The binder covered a patch made mostly of loops, bordered by a short strand and one side of a helix, with a mix of charged, polar and aromatic side chains. The target was the UDP-N-acetylglucosamine transferase subunit ALG13 from Cacopsylla melanoneura, possibly just one domain of it, and the binder was an antibody Fv. All structures and outcomes here were predicted computationally, and none was tested by experiment.

Target sequence: MKIERGATPLFACNLQPWYLKKKTHEIKDFKMALSQVLVTVGTTNFDDLIDKTQSDEVLQILKSKGCKKLIIQFGNGQIEPHVKHNSDDFTVDSYDYKSSLADDIKSSDLVISHAGAGTSLEVLEAGKLLVTVVNESLMDNHQLELAKKFYEQGYSLYCVPNDLPVTLKSLTPTKIKQLKPFPPSSTYKFNDYLENVLGFSQIK

Starting antibody: VH: EVQLQQSGAELVRAGSSVKMSCKASGYTFTDYYMNWVKQRPGQGLEWIGYIRPDNDITKYNEKFKGKTTLTVDKSSSTAYMQLRSLTSEDSAVYFCARRPINTTVYGMDYWGQGTTLTVSS VL: DIQMTQTTSSLSASLGDRVTISCRASQDIKDVLNWYQQKPDGTVSLLIYYADELQSGVPSRFSGSGSGTDYSLTISNLEQEDIATYFCQQHYYGPLTFGGGTKLEIK

Folding the sequences together gives this model.
Amino acid sequence: MKIERGATPLFACNLQPWYLKKKTHEIKDFKMALSQVLVTVGTTNFDDLIDKTQSDEVLQILKSKGCKKLIIQFGNGQIEPHVKHNSDDFTVDSYDYKSSLADDIKSSDLVISHAGAGTSLEVLEAGKLLVTVVNESLMDNHQLELAKKFYEQGYSLYCVPNDLPVTLKSLTPTKIKQLKPFPPSSTYKFNDYLENVLGFSQIK
Amino acid sequence: EVQLQQSGAELVRAGSSVKMSCKASGYTFTDYYMNWVKQRPGQGLEWIGYIRPDNDITKYNEKFKGKTTLTVDKSSSTAYMQLRSLTSEDSAVYFCARRPINTTVYGMDYWGQGTTLTVSS
Amino acid sequence: DIQMTQTTSSLSASLGDRVTISCRASQDIKDVLNWYQQKPDGTVSLLIYYADELQSGVPSRFSGSGSGTDYSLTISNLEQEDIATYFCQQHYYGPLTFGGGTKLEIK
């Protein structure tokens, strides 16, 4: 995955990589605002991510990146988001479930996600910046394998909850430009991609 | 005006089941979790669980799983709690209490008047 | 489960007094602590949420404080209508749990 001009077929699929949009108009304005951020855990219980996300440290980093709205989808966890003081410039919304994440992914500039395969692919296919967070308490750590492979291929960053602040700080405009656009879904099949990345036996 | 009107007192036999109701008015029913809370003398307050009326998602205190079923009827803005296999330990006052979804108010901000359940042997 | 402890089960005070009711959590609950008032007729009302936020319509003589594991409710000019039992409740980590209550009586 090394051909930069391969991004042109991606745009035929109704999606624009965030990288290409920034080359057209606002090149002189180096303010790369991550105006809306989605945190999602899917249907899982990932209390450590929910707790870390709403810490003062993470909230201040997000604000410094231009974040105006944070959406926390907290799933089946025991911790619900409790941001004590919203301001006129920064709001936190939360919910346990919606029928679909698609609208919230589409409206977000950054998605911070548990390392679920389906969610990760949905975010990358939408052309959105992805940070995956690995749940170290899981018995089967296939999430780490997937997150690491996406990172090695240049598509996304990954971390554990305690490293989320430093990982978010590293999202400079330079770092974001180094990330590769994910190929459109028309160029691969979901199960075949997972088998290539994770080494599973193919089941169709 | 917000109202949570609970069904009347119940006297039931051990081993049976009971279903009590909580009728909401004066607000948008689907904007609030409906919680249920048990109060026994000397045991204080225990959270039973909640139901989210817009999608029927429930969460139970593990102590009450298997004992309790929470349901709603959106068309009548009514929440229900069924208790099964009743024992004397189930004799208590039961409250419904709403809690806002997606807001900065994180408490149960309005409570019903309570339903007294007495289980006889 | 997070245990919530109100070591004072009953408390007597005079009208006009300043009264403090204590609540301790078995672990840090990140200020996600509510206070409820139950009147003698059984009516329950939310007073304070998120440790120190006053619920709409609650008189300003009520205030909450504390952090970590130690929290307090203060009534700063005790009135006859404040005869009630006061419960703390945490919502940081499920299941939601309540303190045992503090019954307030006026001499």

Residues are numbered sequentially along each chain, not by an antibody scheme. At the start, heavy-chain R52 and R99 formed salt bridges with target D96 and E80, while the light chain reached target D51, Q78, I79, H82 and K84. Each candidate was compared with the parent sequence, the best design up to that point.

The first candidate combined heavy-chain Y33→D and Y50→S with light-chain E53→D, and computed binding fell sharply. The old residues had only brushed the target, and the candidate could not be placed reliably. An aspartate near target D96 may have been repelled, though no mutation was tested alone.

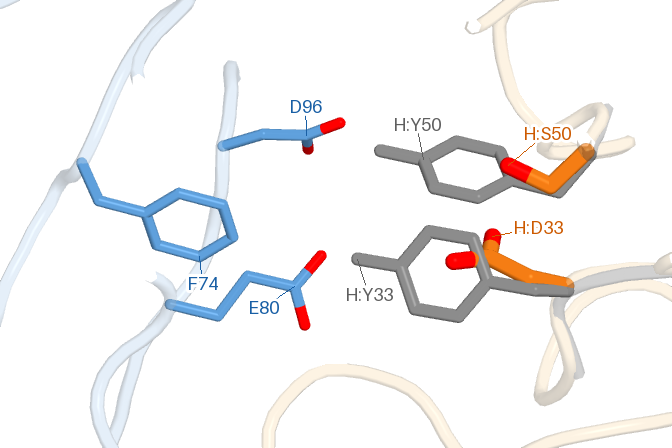
Heavy-chain Y33→D and Y50→S, overlaid on the parent pose near target F74, E80 and D96, with old side chains gray, new ones orange and target residues blue. These views use one predicted model apiece and draw its polar contacts as dashes; a bond that most other predictions lack is treated as absent in the text.

With heavy-chain I57→L and R99→V and light-chain V32→A, the modelled interaction became much weaker. No dependable pose emerged. Valine could not replace arginine's salt bridge to target E80, and the other mutations altered side chains that had rested on target Y97 and H82.

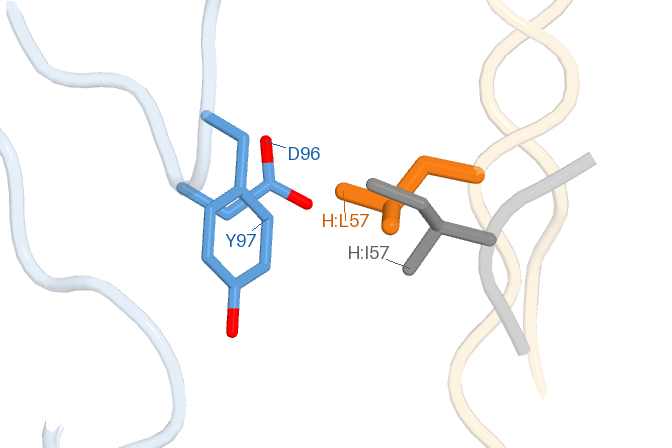
Heavy-chain I57→L beside target D96 and Y97.

Heavy-chain Y33→W and Y106→R, together with light-chain V32→A, were predicted to bind far more weakly. The pose was again uncertain. Alanine offered less surface to target H82, but the heavy-chain tyrosines had made little or no contact, so the cause remained unclear.

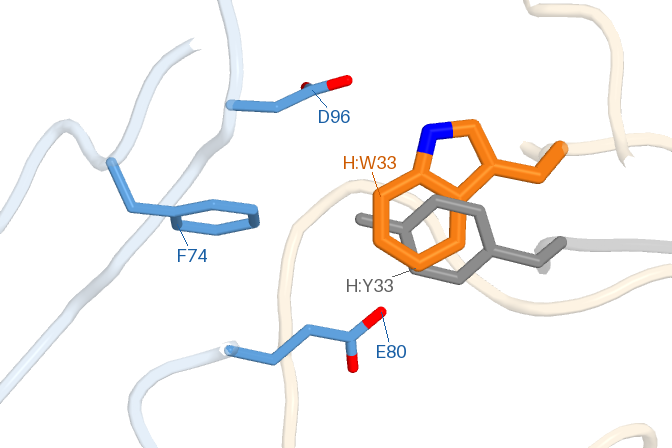
Heavy-chain Y33→W near target F74, E80 and D96.

Heavy-chain N102→S with light-chain K30→N and D52→N sent computed binding steeply down. The complex was not modelled with confidence. Of the replaced residues, only light-chain D52 had made a firm contact, a salt bridge to target K84, so losing its charge is a plausible cause.

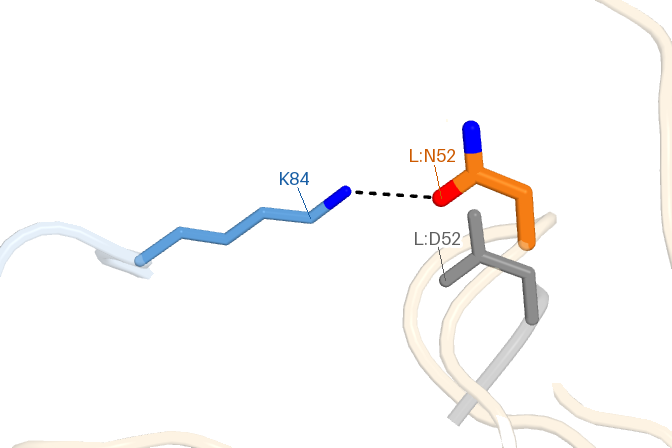
Light-chain D52→N beside target K84.

Light-chain Y50→S, E53→N and Y92→W weakened the modelled interaction. The tyrosine at 50 had lain against target H82 and K84 and hydrogen-bonded to their backbone, whereas serine only grazed H82. Asparagine made no lasting contact, and tryptophan traded a hydrogen bond to target D51 for packing on Q54 and I79.

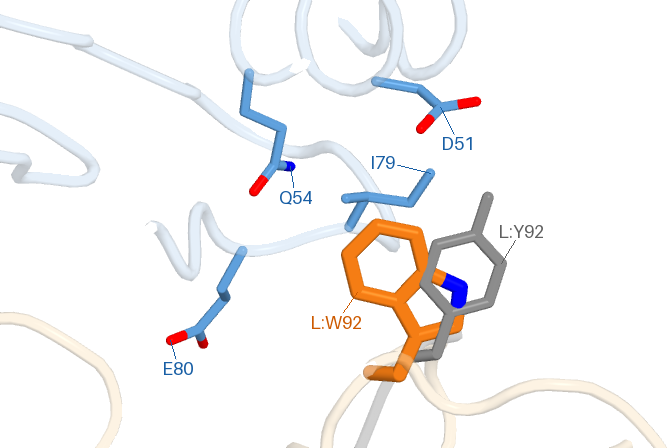
Light-chain Y92→W among target D51, Q54, I79 and E80.

Computed binding went down with heavy-chain Y50→N and N102→T plus light-chain Y50→T. No trustworthy pose was found. The heavy-chain residues had been marginal contacts, so suspicion falls on the loss of the light-chain ring over target H82 and K84.

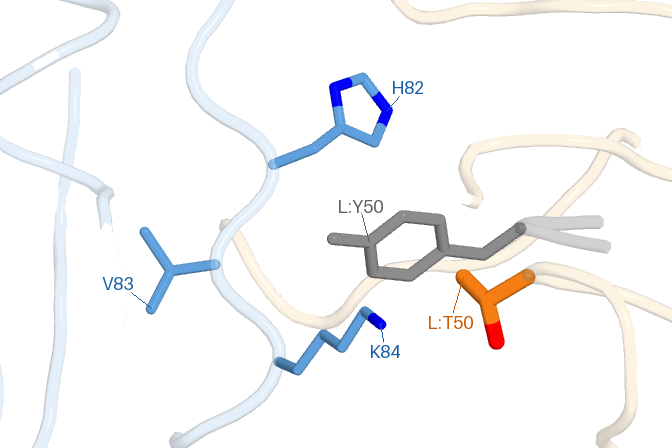
Light-chain Y50→T near target H82, V83 and K84.

Light-chain V32→S alone was predicted to bind more weakly. Valine had packed against target H82, which serine hardly reached. New polar contacts elsewhere, to target D96 and E80, did not compensate.

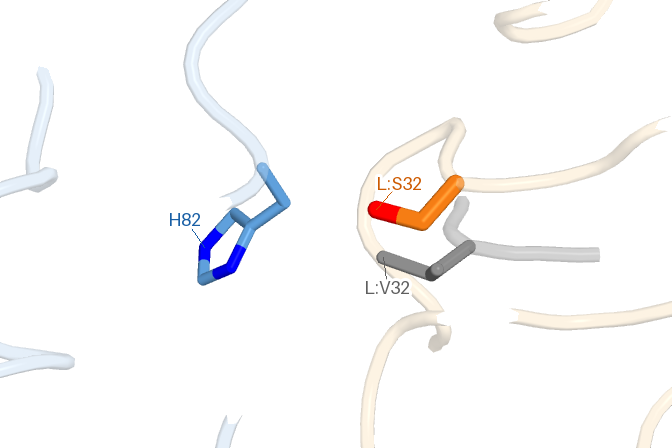
Light-chain V32→S beside target H82.

The single mutation heavy-chain R52→Y made the modelled interaction far weaker. Arginine had both lain against target D96 and paired with its charge. The neutral ring left no reliable pose, suggesting that this CDR-H2 salt bridge helped anchor the antibody.

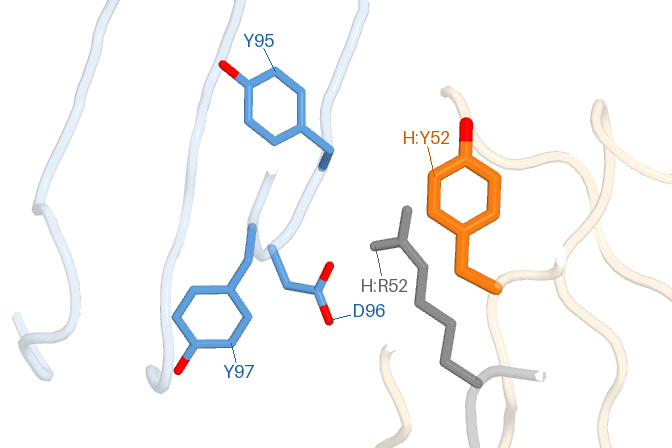
Heavy-chain R52→Y near target Y95, D96 and Y97.

Light-chain V32→T lowered computed binding. Threonine is shaped like valine and still packed on target H82, so the contacts did not explain the drop. Together with the serine result, it hinted that a hydroxyl suited this spot less than a nonpolar group.

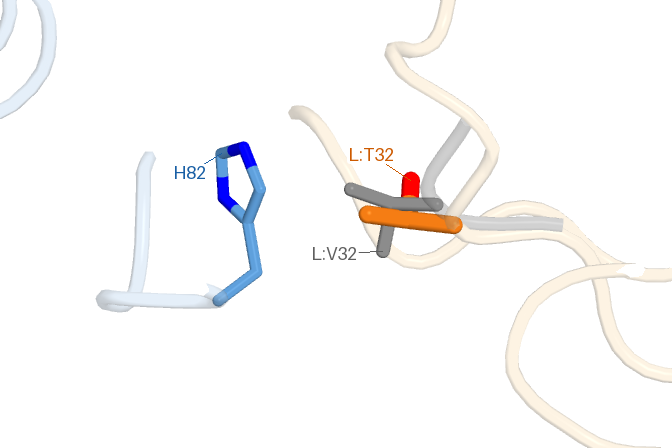
Light-chain V32→T beside target H82.

After light-chain Y92→G, the antibody was predicted to bind much more weakly, and its placement became uncertain. Glycine removed the side chain that had hydrogen-bonded to target D51 and may also have loosened CDR-L3.

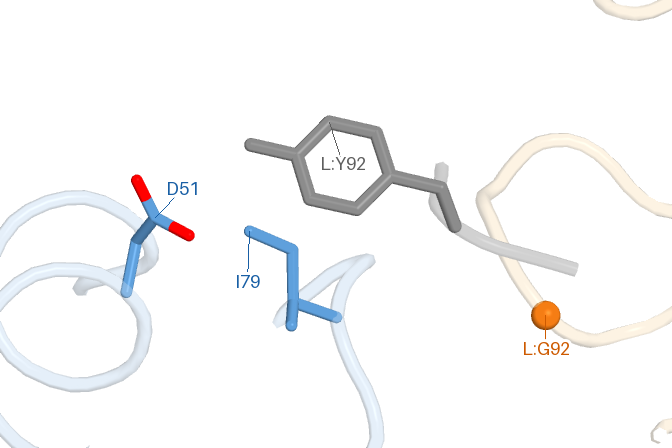
Light-chain Y92→G near target D51 and I79.

Heavy-chain Y33→G, R52→L and R99→H brought a large fall in computed binding. No convincing pose remained. The arginines paired with target D96 and E80 were both gone, and neither leucine nor a mostly neutral histidine would be expected to replace their charge.

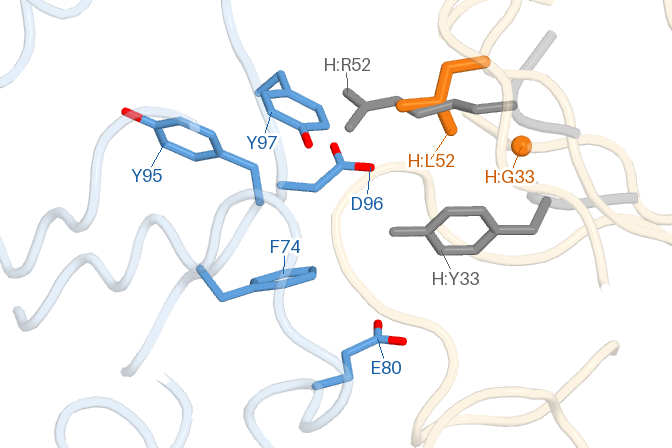
Heavy-chain R52→L and Y33→G near target F74, E80, Y95, D96 and Y97.

With heavy-chain R99→K and Y106→P and light-chain Y50→W, the modelled interaction got stronger. The pose shifted, and contacts gathered around target H82. Lysine packed on it and hydrogen-bonded to it in place of arginine's bridge to E80, and proline touched it where tyrosine had made no steady contact. Tryptophan lacked the old backbone hydrogen bonds but spread across target H82, V83 and K84. Heavy-chain T103 and light-chain H91 also packed on H82. Enclosing that ring probably helped, although no single mutation can be credited. All three were carried into the parent sequence.

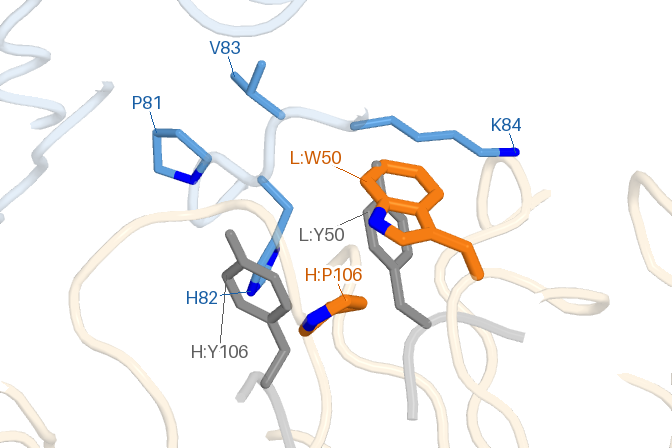
Light-chain Y50→W and heavy-chain Y106→P around target P81, H82, V83 and K84.

Light-chain E53→K, H91→L and Y92→F were predicted to bind far more weakly than this new parent, and gave no reliable pose. In the parent, these residues had formed a salt bridge to target K84 and hydrogen bonds to E80 and D51, respectively. The first mutation reversed a charge, and the others removed the hydrogen-bonding groups.

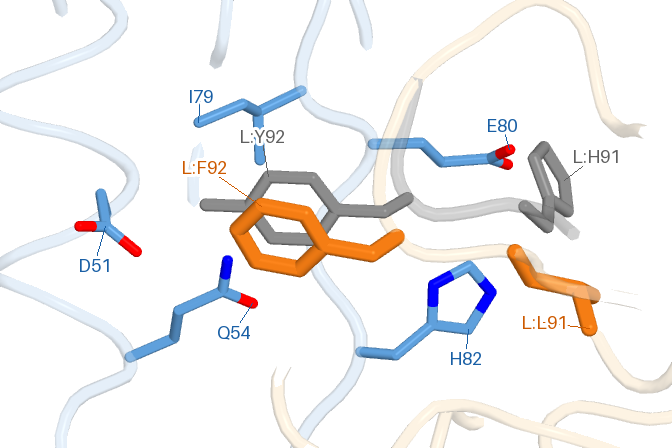
Light-chain Y92→F and H91→L near target D51, Q54, I79, E80 and H82.

Computed binding went up with heavy-chain I57→F and V105→Q and light-chain Y93→F. Isoleucine had only skimmed the target in the parent, whereas phenylalanine packed on target D96 and Y97. Light-chain F93 kept its hold on target Q78 and I79 and added D47, while the glutamine merely brushed H82. Broader ring packing may explain the gain, which came even as light-chain V32 lost its packing on H82. All three mutations joined the parent sequence.

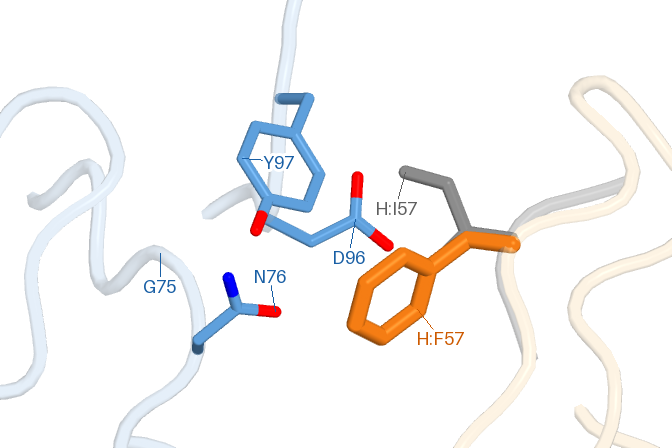
Heavy-chain I57→F, with the old binder overlaid on the new pose, near target G75, N76, D96 and Y97.

Light-chain D52→W, H91→K and F93→Y left the modelled interaction much weaker. Tryptophan gave up the salt bridge to target K84, and tyrosine lost the contact with D47. Lysine formed a salt bridge to target E80 but no longer packed on H82, and heavy-chain K99 lost H82 as well. The new charge pair apparently could not offset these losses.

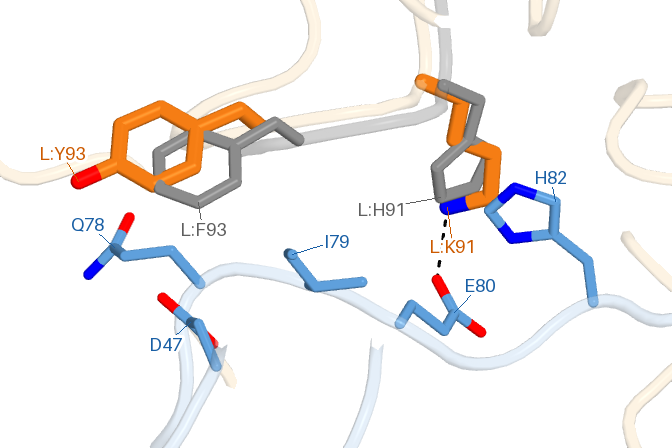
Light-chain F93→Y and H91→K near target D47, Q78, I79, E80 and H82.

Heavy-chain Y50→K on its own was predicted to bind more tightly. Tyrosine had just grazed target F74 and E80, while lysine formed a salt bridge with E80, the likely source of the gain. Heavy-chain K59 added a hydrogen bond to the backbone of target N76, though heavy-chain Y33 lost its bond to E80 and light-chain K30 its bridge to D51. The mutation was kept.

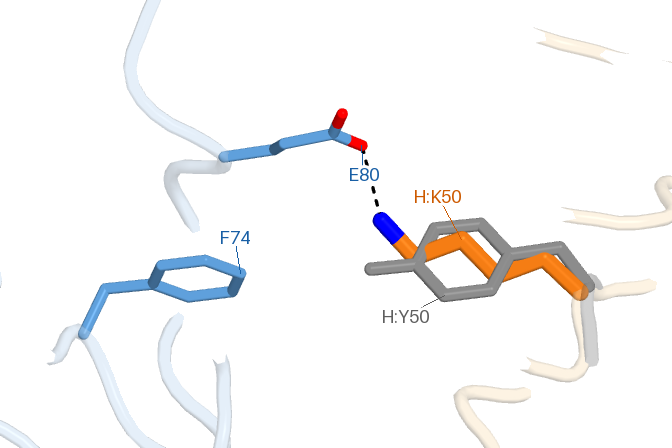
Heavy-chain Y50→K near target F74 and E80.

Heavy-chain T103→N cut computed binding sharply. Threonine had nestled against target P81, V92 and D93, hydrogen-bonding to the V92 backbone and pairing its own backbone with V83. Asparagine lost those bonds and instead bonded to target S94, while heavy-chain N55 and K59 lost bonds to D96 and N76. The compact, branched threonine probably held CDR-H3 in better register.

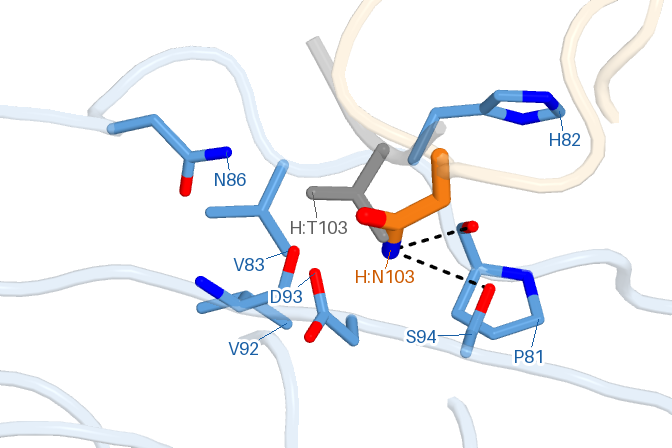
Heavy-chain T103→N among target P81, H82, V83, N86, V92, D93 and S94.

The best design carried heavy-chain Y50→K, I57→F, R99→K, V105→Q and Y106→P, with light-chain Y50→W and Y93→F. Its interface was modelled with confidence, and it was predicted to bind far more tightly than the starting antibody.

Final antibody: VH: EVQLQQSGAELVRAGSSVKMSCKASGYTFTDYYMNWVKQRPGQGLEWIGKIRPDNDFTKYNEKFKGKTTLTVDKSSSTAYMQLRSLTSEDSAVYFCARKPINTTQPGMDYWGQGTTLTVSS VL: DIQMTQTTSSLSASLGDRVTISCRASQDIKDVLNWYQQKPDGTVSLLIYWADELQSGVPSRFSGSGSGTDYSLTISNLEQEDIATYFCQQHYFGPLTFGGGTKLEIK

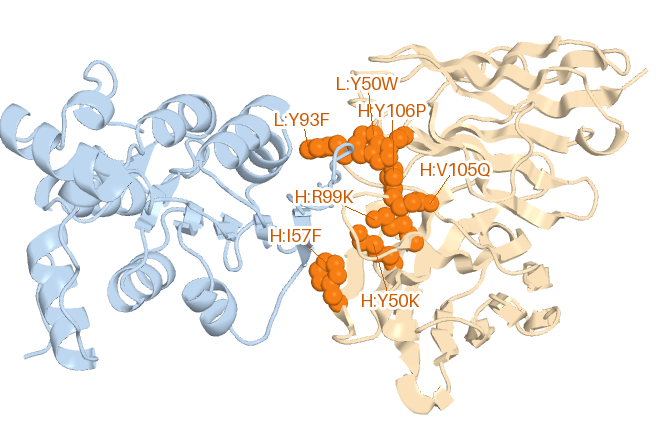
The final complex, with the target pale blue, the binder pale orange and side chains that differ from the start as orange spheres.

The predictions favored positive charge facing the target's acidic residues: heavy-chain K50 and K99 at E80, and heavy-chain R52 at D96. They favored enclosing target H82 with heavy-chain K99 and P106 and light-chain W50 and H91, and keeping acidic light-chain D52 opposite target K84. Aromatic rings suited the edges, with heavy-chain F57 on target Y97, light-chain F93 on Q78 and I79, and light-chain Y92 hydrogen-bonded to D51. Heavy-chain 103 did better as threonine, fitted against target P81, V83 and V92.

Single mutations argued against tyrosine at heavy-chain 52, asparagine at heavy-chain 103, glycine at light-chain 92 and, in the starting pose, serine or threonine at light-chain 32. With less certainty, since the evidence came from combined mutations, the predictions also disfavored shrinking the ring at light-chain 50 or removing the negative charge facing target K84.